Target, a Gat-family PTS system IIB component from Bacillales: MKKVLVICGTGIATSTVIMNKLKEFFAEKQMQVQLDQSKVSDILSVGNDYDLIVSTTIVPPTIKTKVVNAIPLLTGVGKEKVFNDILEALK

Starting nanobody: EVQLVESGGGVVQPGGSLRLSCAASGFTISRYDTYWYRQAAGIERELIASIAADGSTEYVDSVKGRFTISRDNSENTMYLQMNSLRAEDTGLYYCAALVFDASTGGFHLYWGQGTLVTVSS

Here is the predicted structure of the unmutated complex.
């Protein structure tokens, strides 16, 4: 089972919207994905245990896991590329 | 009605310092996540620093230790203090804010006009 970590800022509604959009996307693709969320401050101990990080902010360079920019998922502008990048990263 | 206006760019020698400002209007800067991006000629705009609504900050490795993002909530303004500037820091610097728009029910990434920083001897 692939593991995806969502890193959000603390602005209003950001984590709720991203988590819901990703859950809907993976359900539409019939993919079983473990989807967790965290703050950047908590990532250093566990971030490398994930197959993909989806983030609206900068991820520390000590984290080797691939990072995909999630801001387009919130705005809707360019979201198809982000979803394609996520699919590619989880192959 | 949301606006971001950068200022403070200019020409500076290597090793010098500049402080960029991003004055926000039409929203309360401390309620949202805000960012500094930079764009060198011929390169895509890159995220270099962020300050979350709760005040936590993150930096890309190339600027960490040299740049400091901050804000003054009473002035509704975000700052980027840039120290130990290098030639590779030359570029157009943008502030951005990820703001929820109740009228559309979605998010918008708003941008300022950019302020030019040139580091040259």
């Amino acid at each position: 089972m692939k593991k995806v970590l969502v890193i959000c800022g603390t602005g209003i509604a950001t984590s709720t919207v991203i988590m819901n959009k990703l859950k809907e996307f993976f359900a539409e693709k019939q993919m079983q994905v473990q989807l967790d969320q965290s703050k950047v401050s908590d990532i250093l101990s566990v971030g490398n245990d994930y197959d993909l990080i989806v983030s609206t902010t900068i991820v520390p360079p000590t984290i080797k896991t691939k990072v995909v920019n999630a801001i387009p998922l919130l705005t809707g502008v360019g979201k198809e590329k982000v979803f394609n990048d996520i699919l590619e990263a989880l192959k | 009605e949301v606006q971001l206006v950068e200022s403070g760019g200019g020409v500076v020698q290597p090793g010098g310092s500049l402080r960029l400002s991003c004055a926000a209007s039409g929203f309360t800067i401390s309620r949202y996540d805000t960012y500094w991006y930079r764009q060198a000629a011929g390169i895509e705009r890159e995220l270099i620093a962020s300050i979350a609504a709760d005040g936590s900050t993150e930096y890309v490795d190339s600027v960490k230790g040299r740049f400091t993002i901050s804000r003054d909530n009473s002035e509704n303004t975000m700052y980027l203090q840039m120290n130990s500037l290098r030639a590779e820091d030359t570029g157009l610097y943008y502030c951005a804010a990820l703001v929820f728009d109740a009228s559309t029910g979605g998010f918008h990434l708003y941008w300022g006009q950019g302020t030019l920083v040139t580091v040259s001897s």

The site comprised the target's G9–A13 loop, the adjoining helix at T14 and V17, a patch around K39–S41 and T56–P61, and the helical residues I71, L74 and T75. Numbering is sequential along each chain rather than by an antibody scheme, and residues belong to the binder unless marked as the target's. All structures and binding effects here were predicted by a model, not measured in a laboratory. Each round applied its swaps to the incumbent, the best design up to that point.

## Round 1: Y59F+F107E

Y59 in CDR2 grazed target I58, while F107 in CDR3 nestled among target A13, T14, V17, L74 and T75. Carrying Y59F+F107E, the binder was predicted to bind far worse than the incumbent. No reliable pose emerged, plausibly because a charge had replaced a ring in largely nonpolar surroundings.

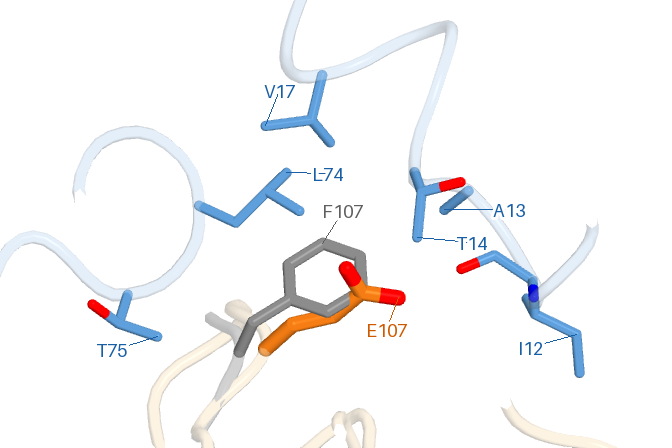
F107E laid onto the earlier pose near target V17 and L74, with the old side chain gray, the new one orange and target residues blue. Here and below, any dashes link polar atoms that lie close in one sampled model; only those that persist from model to model count as bonds in the text.

## Round 2: A53K+E58D

In CDR2, A53 touched target T10 and hydrogen-bonded to it through its backbone, and E58 lay against target V40 and I58. Taken as a whole, the A53K+E58D variant was expected to bind much less tightly than the incumbent. It could not be placed confidently. Lysine may have crowded the loop, or aspartate may have been too short.

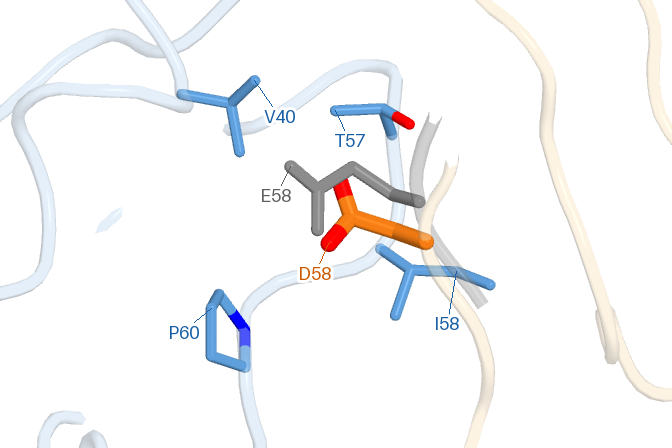
E58D beside target V40 and I58.

## Round 3: A53T+L109H

A53 sat against target T10, and L109 in CDR3 brushed target I71 and T75. Predicted binding by the A53T+L109H variant trailed far behind the incumbent's. The pose was uncertain. Position 53 may have had little spare room, though neither swap there was tested alone.

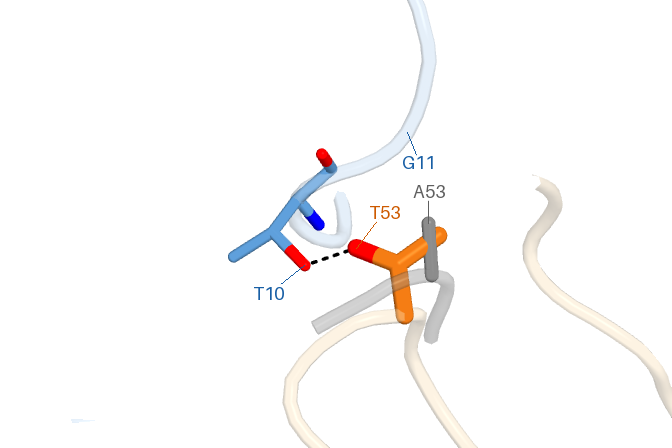
A53T beside target T10 and G11.

## Round 4: Y32I+D54S

Y32 in CDR1 skimmed target G11 and I12, and D54 in CDR2 met target T10 through packing and a backbone hydrogen bond. In the model, Y32I+D54S lowered affinity. Neither new residue kept a steady contact, and R31, D33 and A53 lost interactions with the same target loop, suggesting that these contacts depended on one another.

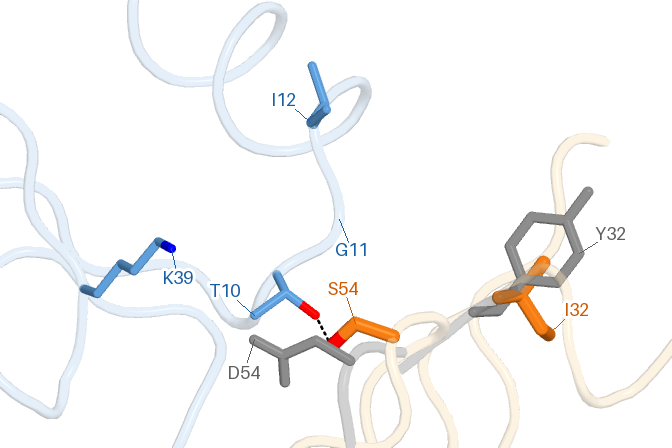
Y32I+D54S with target T10, G11, I12 and K39.

## Round 5: S56E

S56 in CDR2 had no lasting contact with the target. Carrying S56E, the binder was predicted to bind better and became the incumbent. E56 just reached target S41, and F100 gained packing against target A13. The longer, acidic side chain probably suited this polar edge near target K39.

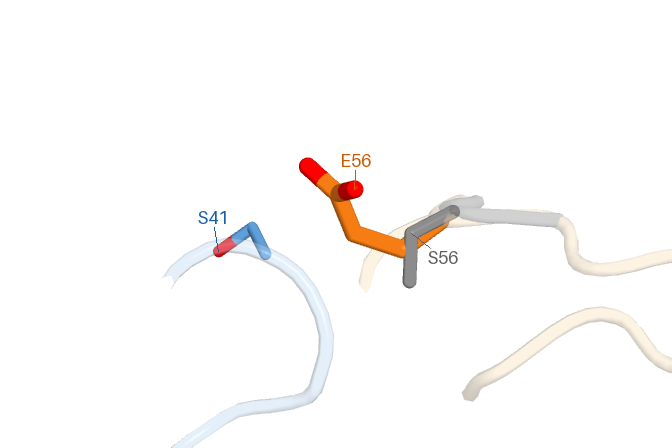
S56E beside target S41.

## Round 6: E58W

E58 rested on target V40 and I58. Taken alone, E58W was expected to leave binding far weaker than the incumbent's. No dependable pose was found, suggesting that the indole was too bulky for this patch.

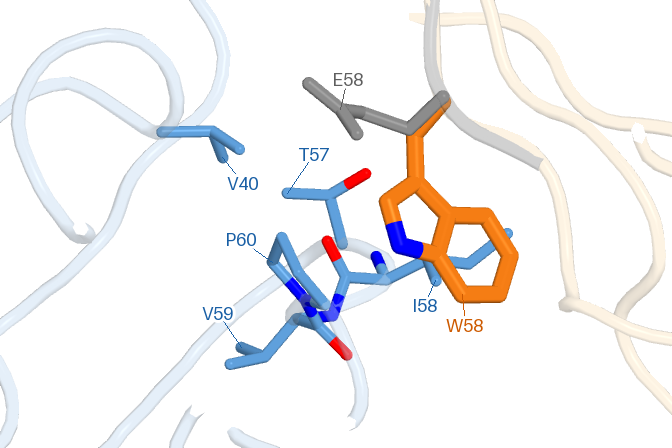
E58W laid onto the earlier pose near target V40, T57 and I58.

## Round 7: Y32W+H108R

Y32 now leaned on target I12, and H108 in CDR3 grazed target T75. Modelled binding by the Y32W+H108R variant fell short of the incumbent's. R108 kept its light touch, but W32 made no steady contact. Although D33 and A52 gained packing, R31 let go of target I12 and D33 lost its bond to target G11. The larger ring may have unsettled CDR1.

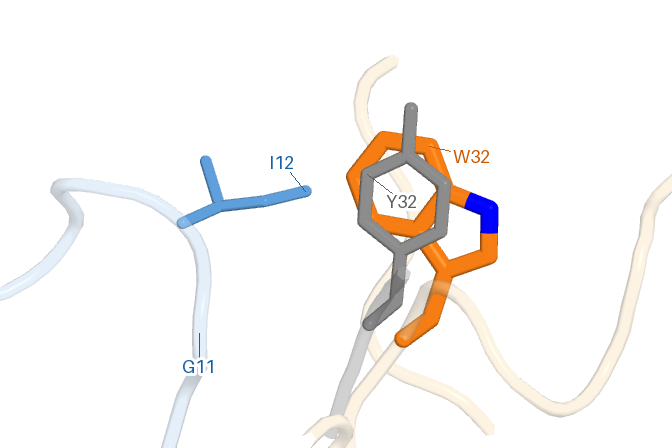
Y32W beside target G11 and I12.

## Round 8: A52D+H108G

A52 in CDR2 only brushed target T10, as H108 did target T75. The pair A52D+H108G raised predicted affinity, and both swaps were kept. D52 packed against target G9 and T10 and hydrogen-bonded to the latter, while G108 stayed peripheral. Framework L47 gained contact with target T57, and D54 gave up a hydrogen bond to target T10. A short acceptor beside the loop plausibly helped, but its share was not isolated.

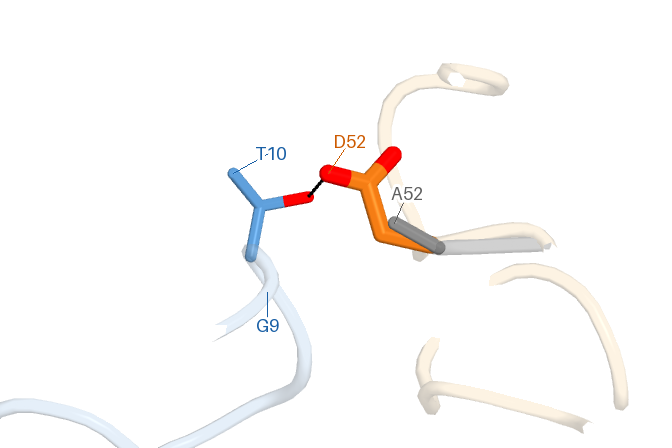
A52D beside target G9 and T10.

## Round 9: D52E+F107P

D52 held target G9 and T10, and F107 now supplemented its packing with a backbone hydrogen bond to target L74. Carrying D52E+F107P, the binder was computed to bind far worse than the incumbent. No trustworthy pose remained. Proline lacks both the aromatic ring and a backbone NH, and glutamate may have overshot the loop.

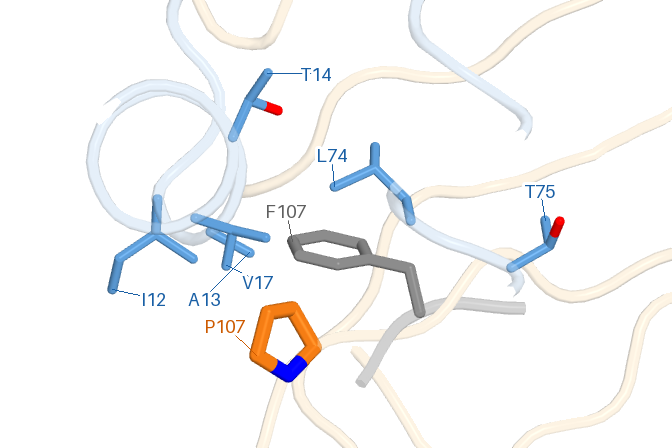
F107P near target A13, V17 and L74.

## Round 10: D54G+L98S

D54 engaged target T10 and formed a salt bridge with target K39, while L98 in CDR3 lay on target I71 and L74. Taken together, D54G+L98S was expected to bind much less tightly than the incumbent. The model settled on no clear pose, perhaps because a charge pair and a hydrophobic contact were removed at once.

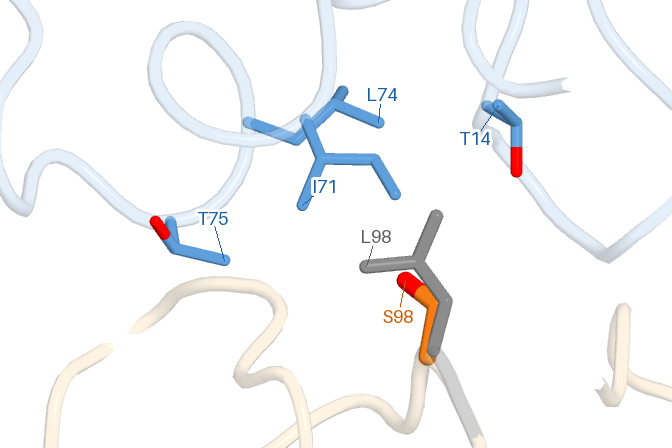
L98S laid onto the earlier pose near target I71 and L74.

## Round 11: L98I

This swap replaced the leucine against target I71 and L74 with its isomer. Predicted binding by the L98I variant lagged far behind the incumbent's. I98 touched the same two residues, so the contacts did not explain the drop. Branching nearer the backbone may have strained CDR3.

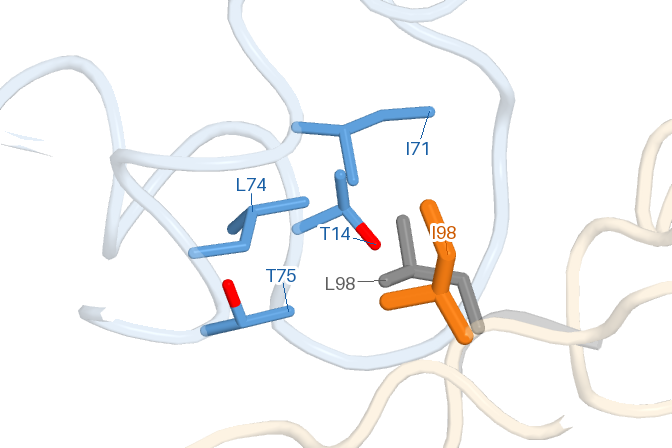
L98I beside target I71 and L74.

## Round 12: R31S+D33I

In CDR1, R31 packed against target I12 and shared a backbone hydrogen bond with it. D33 touched target G9 and hydrogen-bonded to the backbone of target T10 and G11. In the model, R31S+D33I sharply lowered affinity. The pose shifted, S31 lost steady contact, I33 retained only target G9, and D52 and A53 lost bonds to target T10. A likely cause was that isoleucine's side chain cannot accept hydrogen bonds from backbone amides.

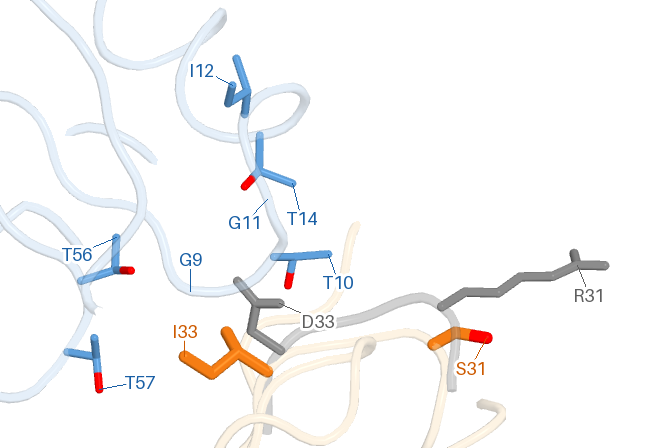
R31S+D33I along target G9–I12.

## Round 13: D54Y+F107Y

D54 linked target T10 and K39, and F107 occupied the patch around target V17 and L74. Carrying D54Y+F107Y, the binder was predicted to bind far worse than the incumbent. Its placement was unresolved. Losing the salt bridge or burying a hydroxyl at 107 could each have contributed.

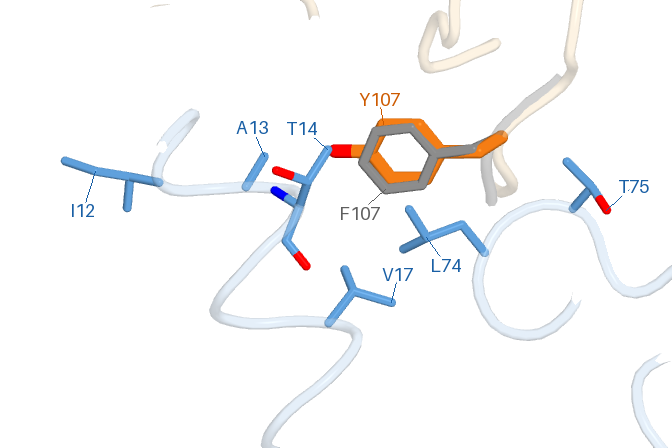
F107Y near target T14, V17 and L74.

## Round 14: Y32V+F107I

Y32 rested on target I12, and F107 spanned target A13, T14, V17, L74 and T75. As a pair, Y32V+F107I was expected to bind less tightly than the incumbent. V32 merely grazed target G11. I107 lost target A13, T75 and the backbone bond, though L109 gained packing on target I71. The smaller hydrophobe seemed only a partial substitute for the ring.

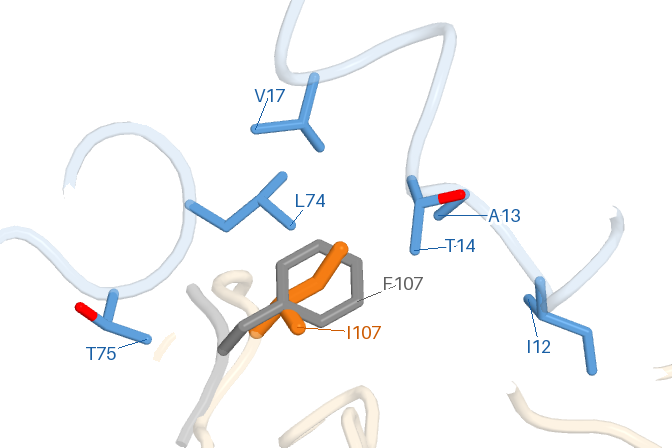
F107I near target T14, V17 and L74.

## Round 15: D33I+E58Q

D33 bonded to the backbone of target T10 and G11, and E58 contacted target V40 and I58. Computed binding by the D33I+E58Q variant trailed the incumbent's. I33 packed against target G9 and T10 without hydrogen bonds, Q58 kept only target V40, and R31 and L47 also lost contacts. Packing apparently could not replace aspartate's polar grip.

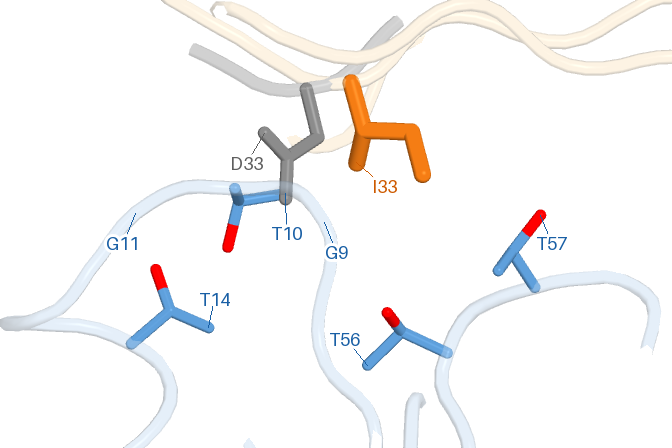
D33I beside target G9, T10 and G11.

## Round 16: E58V+A102P

E58 lay on target V40 and I58, whereas A102 in CDR3 had no steady contact. Together, E58V+A102P raised predicted affinity and produced a new incumbent. V58 kept both partners and P102 gained none. D52 added a bond to the backbone of target T10, and E56 traded a salt bridge with target K39 for a hydrogen bond to target S41. Valine probably matched the nonpolar patch better, although proline may also have stiffened CDR3.

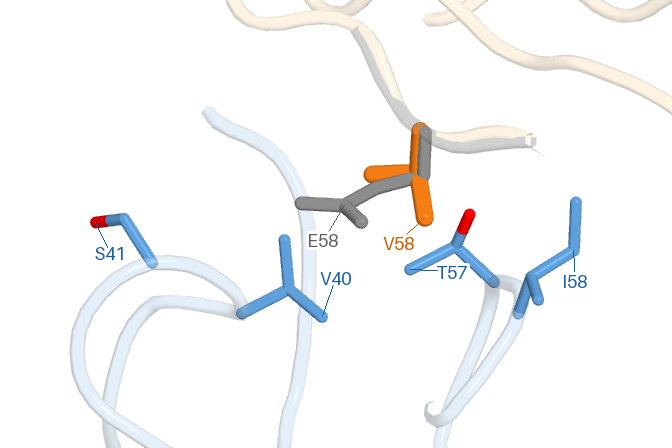
E58V beside target V40, S41 and I58.

## Round 17: V58Y

V58 sat against target V40 and I58. Carrying V58Y, the binder was modelled as binding far worse than the incumbent. Y58 kept both and added target T57, but D52 and E56 lost their newly gained bonds and F100 left target A13. The ring may have wedged neighbouring contacts apart.

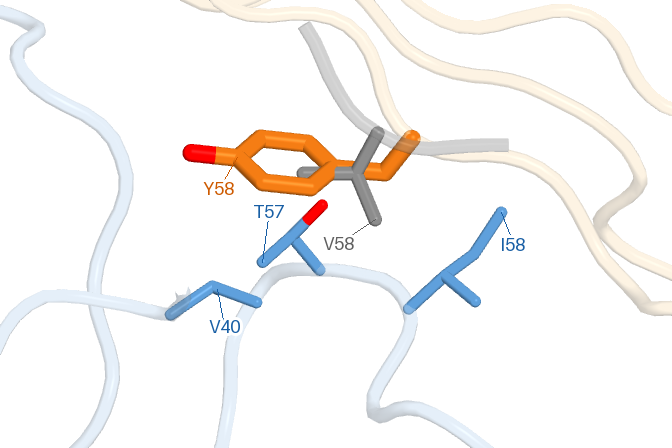
V58Y beside target V40, T57 and I58.

## Round 18: E56T+V58H

E56 hydrogen-bonded to the side chain and backbone of target S41, and V58 touched target V40 and I58. Taken together, E56T+V58H was expected to bind less tightly than the incumbent. H58 retained its partners, but T56 made no steady contact, L47 left target T57, and D52 lost its bonds to target T10. Threonine was probably too short, and histidine possibly too bulky.

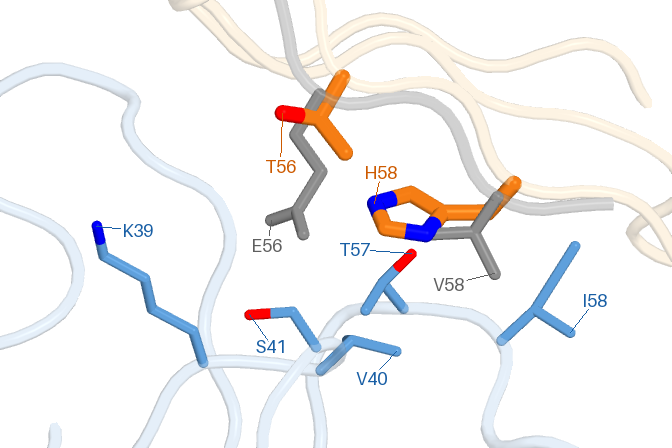
E56T+V58H near target V40, S41 and I58.

## The resulting design

The best design came from round 16 and carried A52D+S56E+E58V+A102P+H108G. It was predicted to bind far better than the starting nanobody, with a confidently modelled interface.

Final sequence: EVQLVESGGGVVQPGGSLRLSCAASGFTISRYDTYWYRQAAGIERELIASIDADGETVYVDSVKGRFTISRDNSENTMYLQMNSLRAEDTGLYYCAALVFDPSTGGFGLYWGQGTLVTVSS

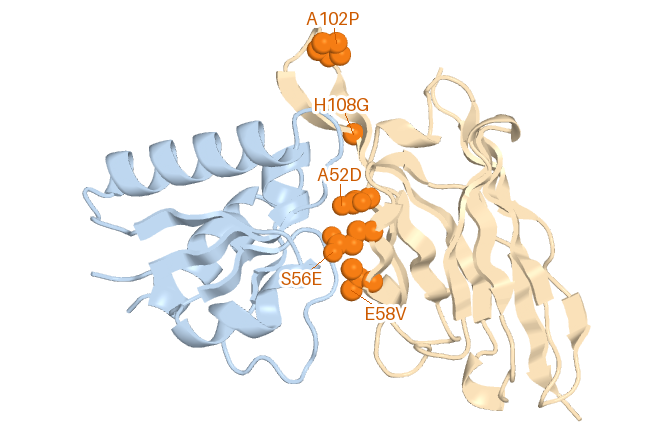
The final complex, with the target pale blue, the binder pale orange and side chains that differ from the start as orange spheres.

## What the predictions favored

At the target's G9–I12 loop, the predictions favored short hydrogen-bond acceptors at D33, D52 and D54, the last also pairing with target K39. A small A53 sat among them, with R31 and Y32 against target I12. The target's helical face was best served by phenylalanine at 107 and leucine at 98, where even isoleucine was costly. Target S41 suited a long polar side chain such as E56, and target V40 and I58 suited a compact hydrophobe such as V58.

The predictions most clearly disfavored large aromatics at 58. Variants that enlarged 53, removed the aspartate at 33 or 54, or replaced Y32 or F107 also lost ground, though that evidence came from paired swaps.